# An antibody at the loop and helices of an ImmA/IrrE peptidase

A histidine from the HExxH motif, a hallmark of zinc peptidases, marks this site on an ImmA/IrrE family metallo-endopeptidase. The binder is an antibody Fv. All structures and outcomes here come from computation, and none from experiment.

Target: MDIRVNDILWHIQFKKPISSELKRSDGTISLGVTDNTTKTVTIADNVSDYMTDKILCHELVHVYSFSYGCDIDIETEEIIADFMSLYGRNIVYTADKIFDLLEQKYG

Starting design: VH: EVQLVQSGAEVKKPGESLKISCQAFGYISDVYIIEWIRQMPGQGLEWIGLIFPADSNTNYNENFKGQATLSADKSSSTAYLQWSSLKASDTAMYFCARLMLEHFNFIAPEYWGQGTMVTVSS VL: DVVMTQTPLSLPVTPGEPASISCTSGQSLLDSDGKIVVHWYLQKPGQSPKLLIYKTSERASGVPDRFSGSGSGTDFTLKISRVEAEDVGVYFCSQRYDFRLTFGQGTKLEIK

Computed backbone of the complex, before any changes:
Amino acid sequence: MDIRVNDILWHIQFKKPISSELKRSDGTISLGVTDNTTKTVTIADNVSDYMTDKILCHELVHVYSFSYGCDIDIETEEIIADFMSLYGRNIVYTADKIFDLLEQKYG
Amino acid sequence: EVQLVQSGAEVKKPGESLKISCQAFGYISDVYIIEWIRQMPGQGLEWIGLIFPADSNTNYNENFKGQATLSADKSSSTAYLQWSSLKASDTAMYFCARLMLEHFNFIAPEYWGQGTMVTVSS
Amino acid sequence: DVVMTQTPLSLPVTPGEPASISCTSGQSLLDSDGKIVVHWYLQKPGQSPKLLIYKTSERASGVPDRFSGSGSGTDFTLKISRVEAEDVGVYFCSQRYDFRLTFGQGTKLEIK
């Protein structure tokens, strides 16, 4: 599955947890990995749609950071990615709801 | 702080079943993993499996498939270990633990429950 | 399953002296792309295991700096620079392979 972010082509794939793409350089196993060299996001294929959504939101923070050259230090970016995995969709939804209410009130 | 509180000790006969609980306190995140480990008397630690309570997805040690069943109740923050057809060799302390999950990287069990002693004797 | 081998199995020490525990993984490095991490636990008498060191060398929260971990390849070491009476218990190494967690057989540290 391919997507474009800031005109950069990214490949999203699902692989078994034992796949080398899901092993990190520090030796730990991950449920999601973003590789900027290959422009590939790999997600474990053994989790529910609920967990897949959380992992994907986490990895897409890395995709956007790389694609826009944000140059965020890795510890900070991981914190942002974890936060966005839990709350990111709801934050955007809440903003949209507030704008709908503003249009009703003043429109 | 995170605290895991397990159900009390049990005495069973061979062939009976077991269900022990592990309730999490002080934990808020919807994304966490509970692992189950047992320790036979005077012996080392043996991993049973893990569960994602949010969606009840599980992963088992193959040695215990068909015997151990992991489940969770999201509303009460409680995970369960069920064991069918107990044998005397299943006499052990059974622990639950929360996995240290760093950015969806599997690290190690960090917070452990106090353990549930299960004695199986005829 | 990956076999984790600890040495020694029994470690009597004099208070104030250093102690060292070794852990060897039976995992093939060909399968792991050459990197394995190990975690260390202390189980004090009558207690649950407590995490001391994770990812080979990182101290868990609240763990004194007299505990240190190191290693590479398949060979790993836990060191206690100055043993105290509160350090008595059984030490376990562990690693994860393919989501499965395995433990060494344990090292009992005792005060002489």
């Amino acid at each position: 599955m391919d997507i474009r972010v800031n005109d950069i082509l990214w490949h999203i794939q699902f692989k078994k947890p034992i796949s080398s793409e899901l092993k990190r350089s520090d030796g730990t196993i991950s449920l999601g990995v973003t590789d900027n060299t290959t422009k590939t996001v790999t997600i474990a294929d053994n989790v529910s749609d609920y967990m897949t959504d959380k992992i994907l939101c986490h990895e897409l923070v890395h995709v956007y950071s790389f694609s826009y050259g944000c140059d965020i230090d890795i510890e900070t970016e991981e914190i942002i990615a974890d936060f966005m995995s839990l709350y990111g969709r709801n934050i955007v939804y809440t903003a949209d709801k507030i704008f709908d209410l503003l249009e009703q009130k003043y429109g | 702080e995170v605290q895991l509180v397990q159900s009390g000790a049990e005495v069973k006969k061979p062939g009976e079943s077991l269900k022990i609980s592990c309730q999490a306190f002080g934990y808020i995140s919807d994304v966490y993993i509970i692992e189950w480990i047992r320790q036979m008397p005077g012996q080392g630690l043996e991993w049973i499996g893990l569960i994602f309570p949010a969606d009840s997805n599980t992963n088992y040690n193959e040695n215990f498939k068909g015997q151990a069943t992991l489940s969770a109740d999201k509303s009460s923050s409680t995970a369960y270990l069920q064991w069918s057809s107990l044998k005397a060799s299943d006499t052990a302390m059974y622990f639950c633990a929360r996995l240290m999950l760093e950015h969806f990287n599997f690290i190690a069990p960090e917070y452990w429950g106090q353990g549930t002693m299960v004695t199986v004797s005829s | 399953d990956v076999v984790m081998t600890q040495t020694p199995l029994s470690l009597p020490v004099t208070p104030g002296e250093p102690a060292s525990i070794s852990c060897t993984s039976g995992q093939s490095l060909l399968d792991s792309d050459g990197k394995i991490v190990v975690h260390w636990y202390l189980q004090k008498p009558g207690q649950s295991p407590k995490l001391l060191i994770y990812k080979t060398s990182e101290r868990a929260s609240g763990v004194p700096d007299r505990f240190s971990g190191s290693g590479s390849g398949t060979d790993f070491t836990l060191k206690i620079s100055r043993v105290e009476a509160e350090d008595v218990g059984v030490y376990f190494c562990s690693q994860r392979y393919d989501f499965r967690l395995t433990f060494g057989q344990g090292t009992k540290l005792e005060i002489k």

H: and L: mark the binder's heavy and light chains, each numbered sequentially, and unprefixed residues are the target's. The histidine, His58, belongs to a helical surface that includes Met51, Lys54, Ile55 and Ser85, beside a loop running from Lys23 to Leu31. Each candidate is compared with the working design, the best so far.

## CDR-L1 and CDR-H3

Q: How would you characterise the effect of L:G34V with L:V37A on binding?

A: Favourable: predicted binding improves. In CDR-L1, L:Ala37 meets Thr28 as well as Gly27, perhaps because a smaller side chain lets the loop approach. L:Val34 grazes Lys23, where glycine had no steady contact. Either change could be responsible, and both enter the working design.

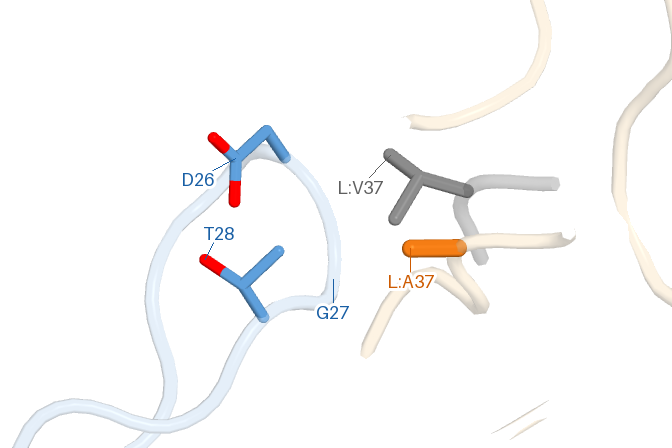
L:V37A beside Asp26, Gly27 and Thr28, with the old side chain gray, the new one orange and target residues blue. Here and below, any dashes link polar atoms that lie close in one sampled model; the text follows the consensus of the predictions, so the two can differ.

Q: What's the effect of H:D30Y with H:F104M?

A: Negative, and strongly so in the prediction. H:Phe104 in CDR-H3 lies against Leu31, Lys54, Ile55, His58 and Ser85. Flexible methionine keeps the backbone hydrogen bond to Leu31 but loses Lys54 and Ser85. In CDR-H1, H:Tyr30 settles against Leu86 while H:Val31 leaves it. Both changes are dropped.

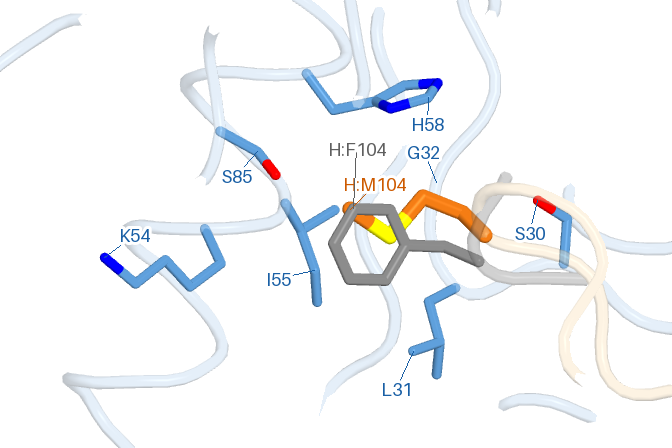
H:F104M among Leu31, Lys54, Ile55, His58 and Ser85.

Q: What's H:N105T likely to do to binding?

A: Enhance it, the model predicts. Like asparagine, threonine touches Arg24 and hydrogen-bonds to Ser30, but it also nestles against Thr28 and Ser30. Its compact, branched shape may fit this loop more closely. The change is carried forward.

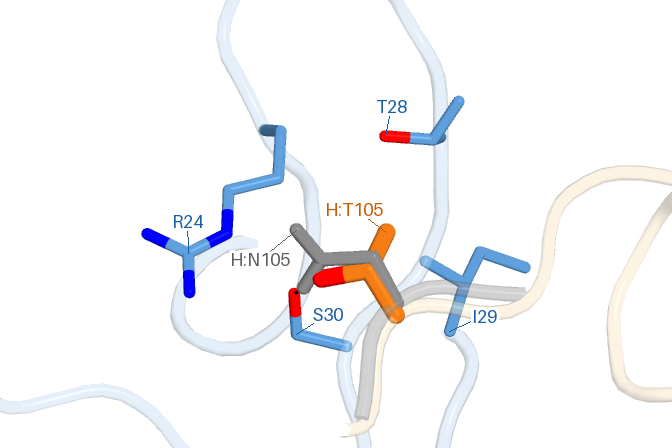
H:N105T near Arg24, Thr28 and Ser30.

## CDR-L3, CDR-H2 and their neighbours

Q: What happens to binding when the binder carries L:F99L?

A: Predicted binding stays about level. This CDR-L3 position trades Leu31 and Asn46 for Pro17, while H:Phe52 picks up Leu31. One hydrophobic contact seems to replace another, and the working design keeps phenylalanine.

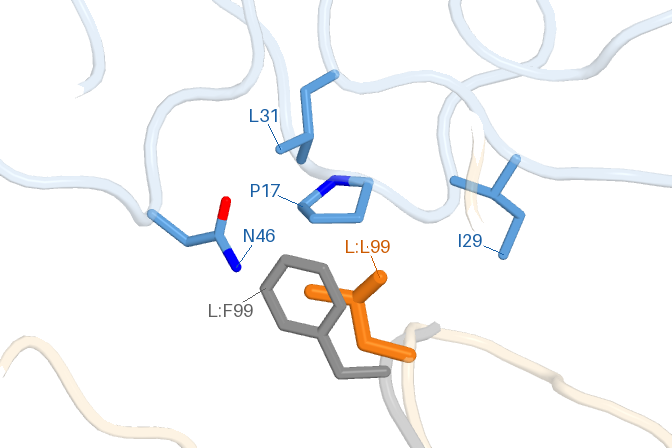
L:F99L near Pro17, Leu31 and Asn46.

Q: Is the candidate with H:F104S, H:F106Y and L:F99Y a stronger or weaker binder than the working design?

A: Far weaker, by prediction. Serine retains the backbone bond to Leu31 but loses all of phenylalanine's contact with the helices, the likeliest cause. H:Tyr106 preserves the backbone bond to Ile29 and the contact with Leu31, while L:Tyr99 leaves Leu31 and only skims Asn46. None is kept.

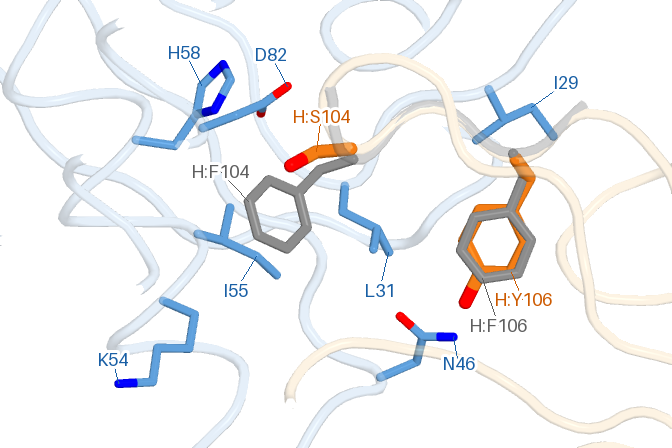
H:F104S and H:F106Y with Ile29, Leu31, Ile55 and His58.

Q: How would you characterise the effect of H:F52Y, H:N57G and H:L101F?

A: Favourable: computed binding improves. H:Phe101 reaches Leu31, where leucine had no steady contact. In CDR-H2, H:Tyr52 stays against Met51, and H:Gly57 gives up Ser48. Extra hydrophobic cover on Leu31 may outweigh that loss and others at Thr28 and Ile18, though no change is tested alone. All three join the working design.

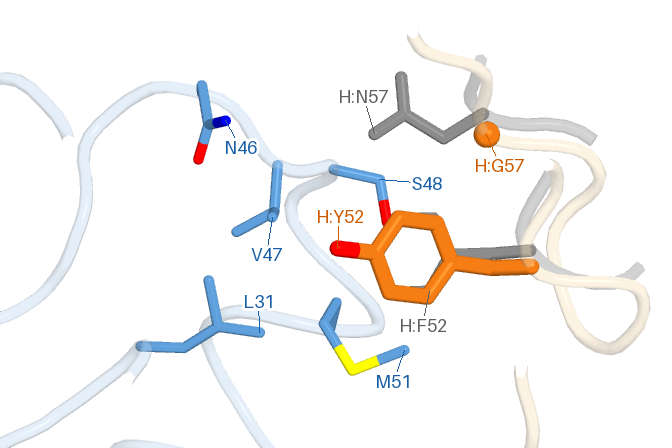
H:F52Y and H:N57G near Asn46, Ser48 and Met51.

Q: What's the effect of L:D98Y?

A: Neutral, as modelled. Tyrosine rests against Ile18 just as aspartate does, suggesting that this spot cares little about charge or size. Aspartate stays.

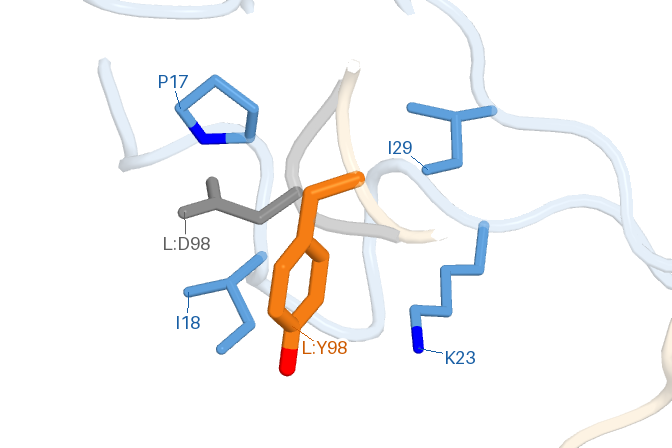
L:D98Y beside Pro17 and Ile18.

Q: What are H:N59Q, L:D98V and L:F99L likely to do to binding?

A: Next to nothing, the model predicts. The longer H:Gln59 turns a glancing contact with Asn46 into a hydrogen bond to its backbone. L:Val98 keeps Ile18, and L:Leu99 keeps Pro17 but loses Leu31. Small gains and losses may cancel, and the working design stands.

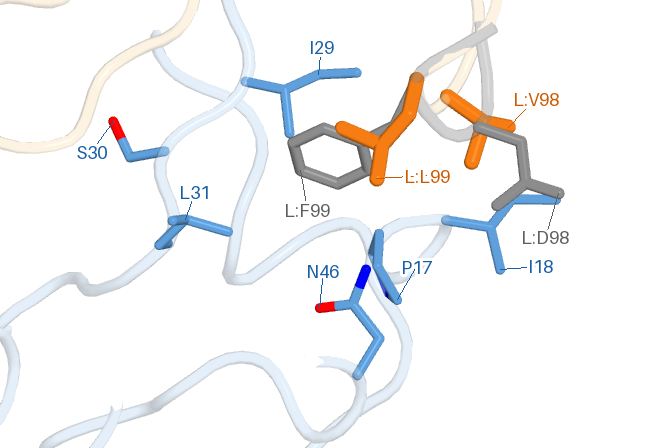
L:F99L and L:D98V near Pro17, Ile18 and Leu31.

## The CDR-H3 tip and the surrounding loops

Q: What happens to binding with H:V31F, H:F104H and L:A37L?

A: Predicted binding deteriorates sharply. H:His104 hydrogen-bonds to His58 but loses Met51, Lys54 and Ser85, so a polar ring may suit this hollow poorly. H:Phe31 adds Tyr50 and Lys54, while L:Leu37 loses Gly27. The bonds from H:Thr105 to Ser30 and H:Phe106 to Ile29 also vanish, hinting that CDR-H3 shifts. The candidate is set aside.

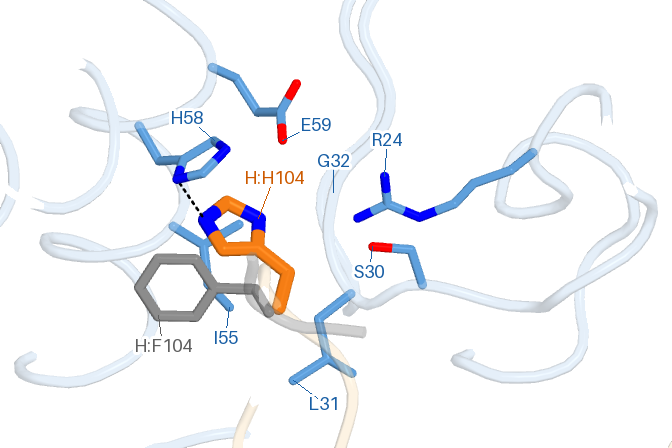
H:F104H near Leu31, Ile55 and His58.

Q: Is the H:F104I candidate stronger or weaker than the working design?

A: Far weaker in the prediction, and here a single change is responsible. Isoleucine holds Ile55 and His58 and adds Gly32, but misses Met51, Lys54 and Ser85. H:Thr105 also loses its bond to Ser30. Hydrophobicity apparently cannot replace the reach of a flat ring, so phenylalanine remains.

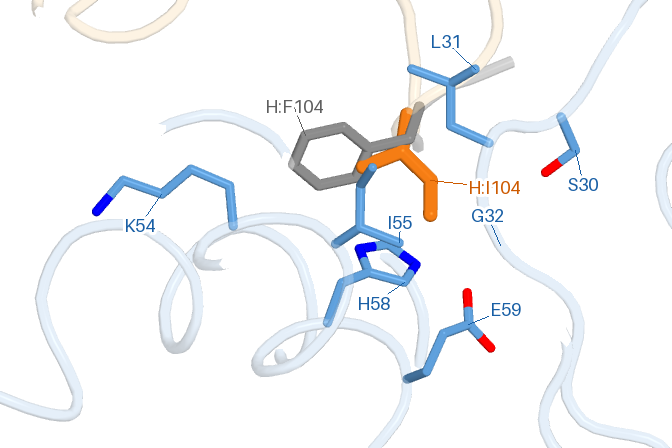
H:F104I with Gly32, Lys54, Ile55 and His58.

Q: How would you characterise the effect of H:F101Y, L:V34T and L:I36E?

A: Unfavourable: modelled binding suffers badly. L:Thr34 meets Lys23 more fully, and L:Glu36 swaps faint contacts with Asp26 and Gly27 for a salt bridge to that lysine. H:Tyr101, however, only brushes Leu31 and Met51. Its hydroxyl may sit badly among these nonpolar residues, and exposed salt bridges often add little, but the contacts do not fully explain so large a drop. Nothing is adopted.

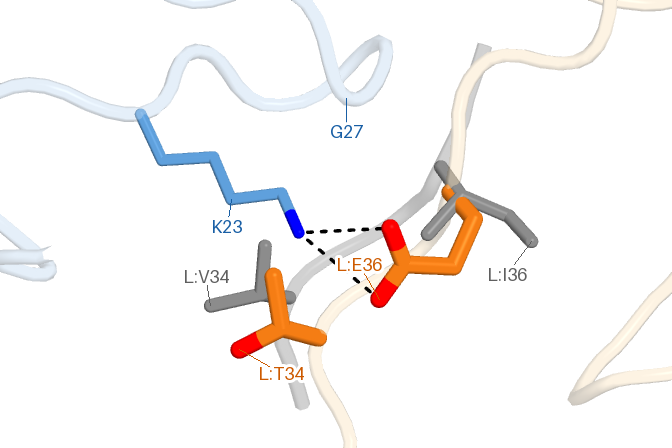
L:I36E and L:V34T beside Lys23 and Gly27.

Q: What's the effect of H:F104W?

A: Negative, the model predicts, though less so than with isoleucine. Tryptophan keeps Met51, Lys54, Ile55 and His58 and leans on Leu31, but loses Ser85. The larger ring seems to fill much of the hollow while fitting it less exactly. It is not retained.

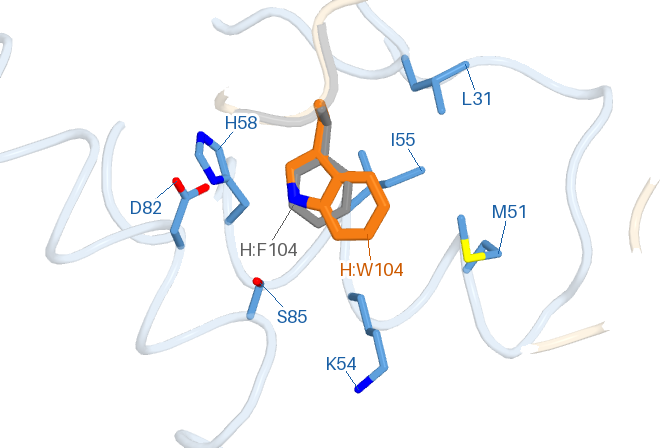
H:F104W among Leu31, Met51, Lys54, His58 and Ser85.

Q: What are H:F104A and L:F99L likely to do to binding?

A: Greatly diminish it, by prediction. Alanine keeps the backbone bond to Leu31 but reaches only His58 on the helices, and L:Leu99 again leaves Leu31. Since L:F99L alone was neutral earlier, the emptied hollow is the probable cause. Both are discarded.

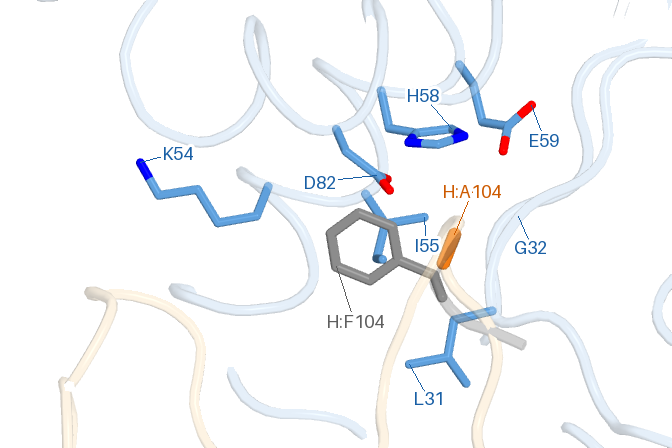
H:F104A near Leu31, Ile55 and His58.

Q: What happens to binding with H:Y52F, H:F101L and H:E102I?

A: Computed binding deteriorates. H:Phe52 keeps Met51 and adds Val47, and position H:102 has no steady target contact with either side chain. H:Leu101 loses Leu31, as does L:Phe99. This undoes part of an earlier gain and supports the value of covering Leu31, without isolating it. The working design is unchanged.

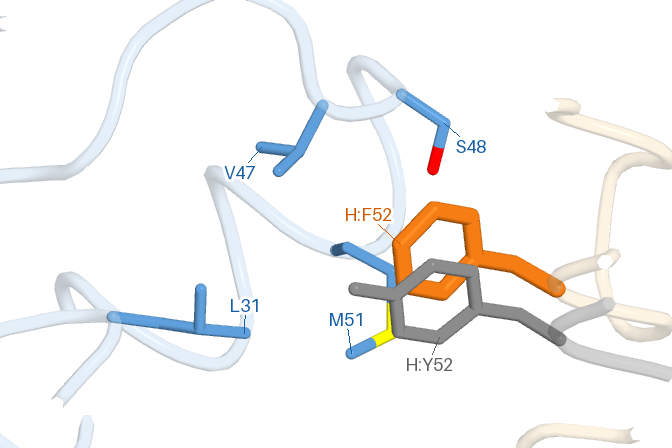
H:Y52F near Leu31, Val47 and Met51.

Q: Is the candidate with H:D55E, H:F104L and L:V34T stronger or weaker?

A: Weaker, as predicted by the model. H:Glu55 preserves the hydrogen bond to Ser48 and adds Met51, while L:Thr34 grazes Lys23 as valine does. H:Leu104 holds Ile55 and His58 but loses Met51, Lys54 and Ser85, the most plausible cost. These changes are left behind.

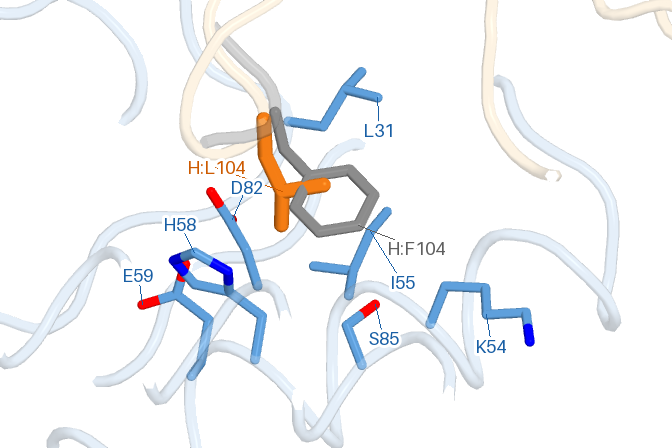
H:F104L with Lys54, Ile55, His58 and Ser85.

Q: How would you characterise the effect of H:D30N, H:F106R and L:A37V?

A: Unfavourable: predicted binding suffers heavily. H:Arg106 still touches Leu31 but loses the backbone bond to Ile29, and its charge may be unwelcome in this nonpolar patch. L:Val37 gives up Thr28, and H:Asn30 loses faint contacts with Leu86 and Tyr87. The blame cannot be divided, and none is kept.

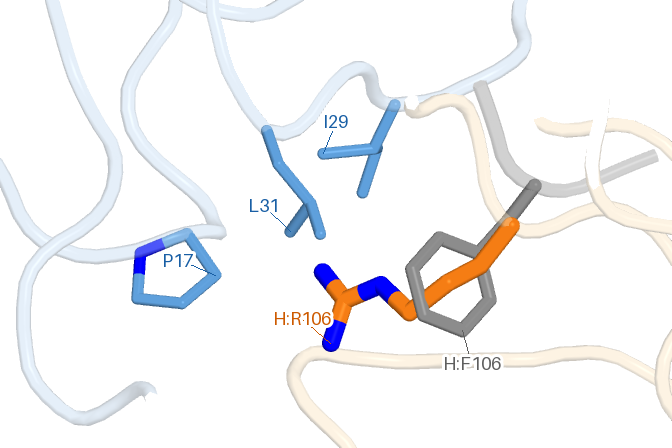
H:F106R near Pro17, Ile29 and Leu31.

## What the target wants

The best design carries H:F52Y, H:N57G, H:L101F, H:N105T, L:G34V and L:V37A. It is predicted to bind far better than the start, with a confidently modelled interface.

Final design: VH: EVQLVQSGAEVKKPGESLKISCQAFGYISDVYIIEWIRQMPGQGLEWIGLIYPADSGTNYNENFKGQATLSADKSSSTAYLQWSSLKASDTAMYFCARLMFEHFTFIAPEYWGQGTMVTVSS VL: DVVMTQTPLSLPVTPGEPASISCTSGQSLLDSDVKIAVHWYLQKPGQSPKLLIYKTSERASGVPDRFSGSGSGTDFTLKISRVEAEDVGVYFCSQRYDFRLTFGQGTKLEIK

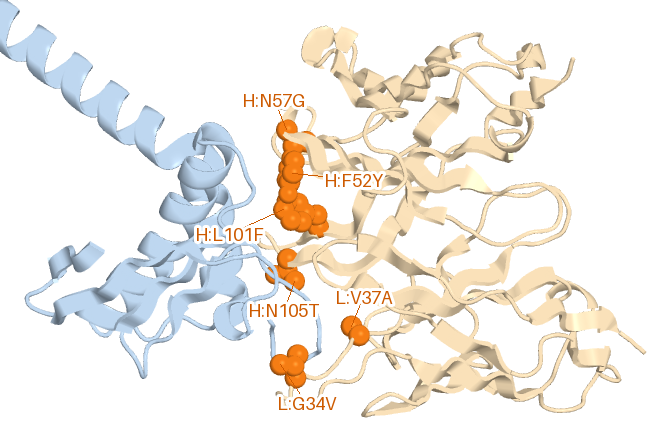
The whole final complex, with the target pale blue, the binder pale orange and side chains that differ from the start as orange spheres.

The predictions favor an interface built on CDR-H3. Above all they favor phenylalanine at H:104, spanning Met51, Lys54, Ile55, His58 and Ser85. Every replacement loses Ser85, and every candidate carrying one fares worse. Along the target's loop, they favor backbone bonds from H:104 to Leu31 and H:106 to Ile29, a compact threonine at H:105 bonded to Ser30, and, less certainly, nonpolar rings at H:101 and H:106 against Leu31.

Around this core, small L:Ala37 and aromatic H:Tyr52 belong to improved candidates, though neither is tested alone. H:His103 with Asp82, H:Asp55 with Ser48 and L:Lys55 with Asp26 supply polar contacts whose individual worth is unknown, while L:98 and L:99 tolerate some variety. The predictions argue against shrinking, enlarging or adding polarity to the ring at H:104, and against trading hydrophobic cover on Leu31 for polar contacts at the rim.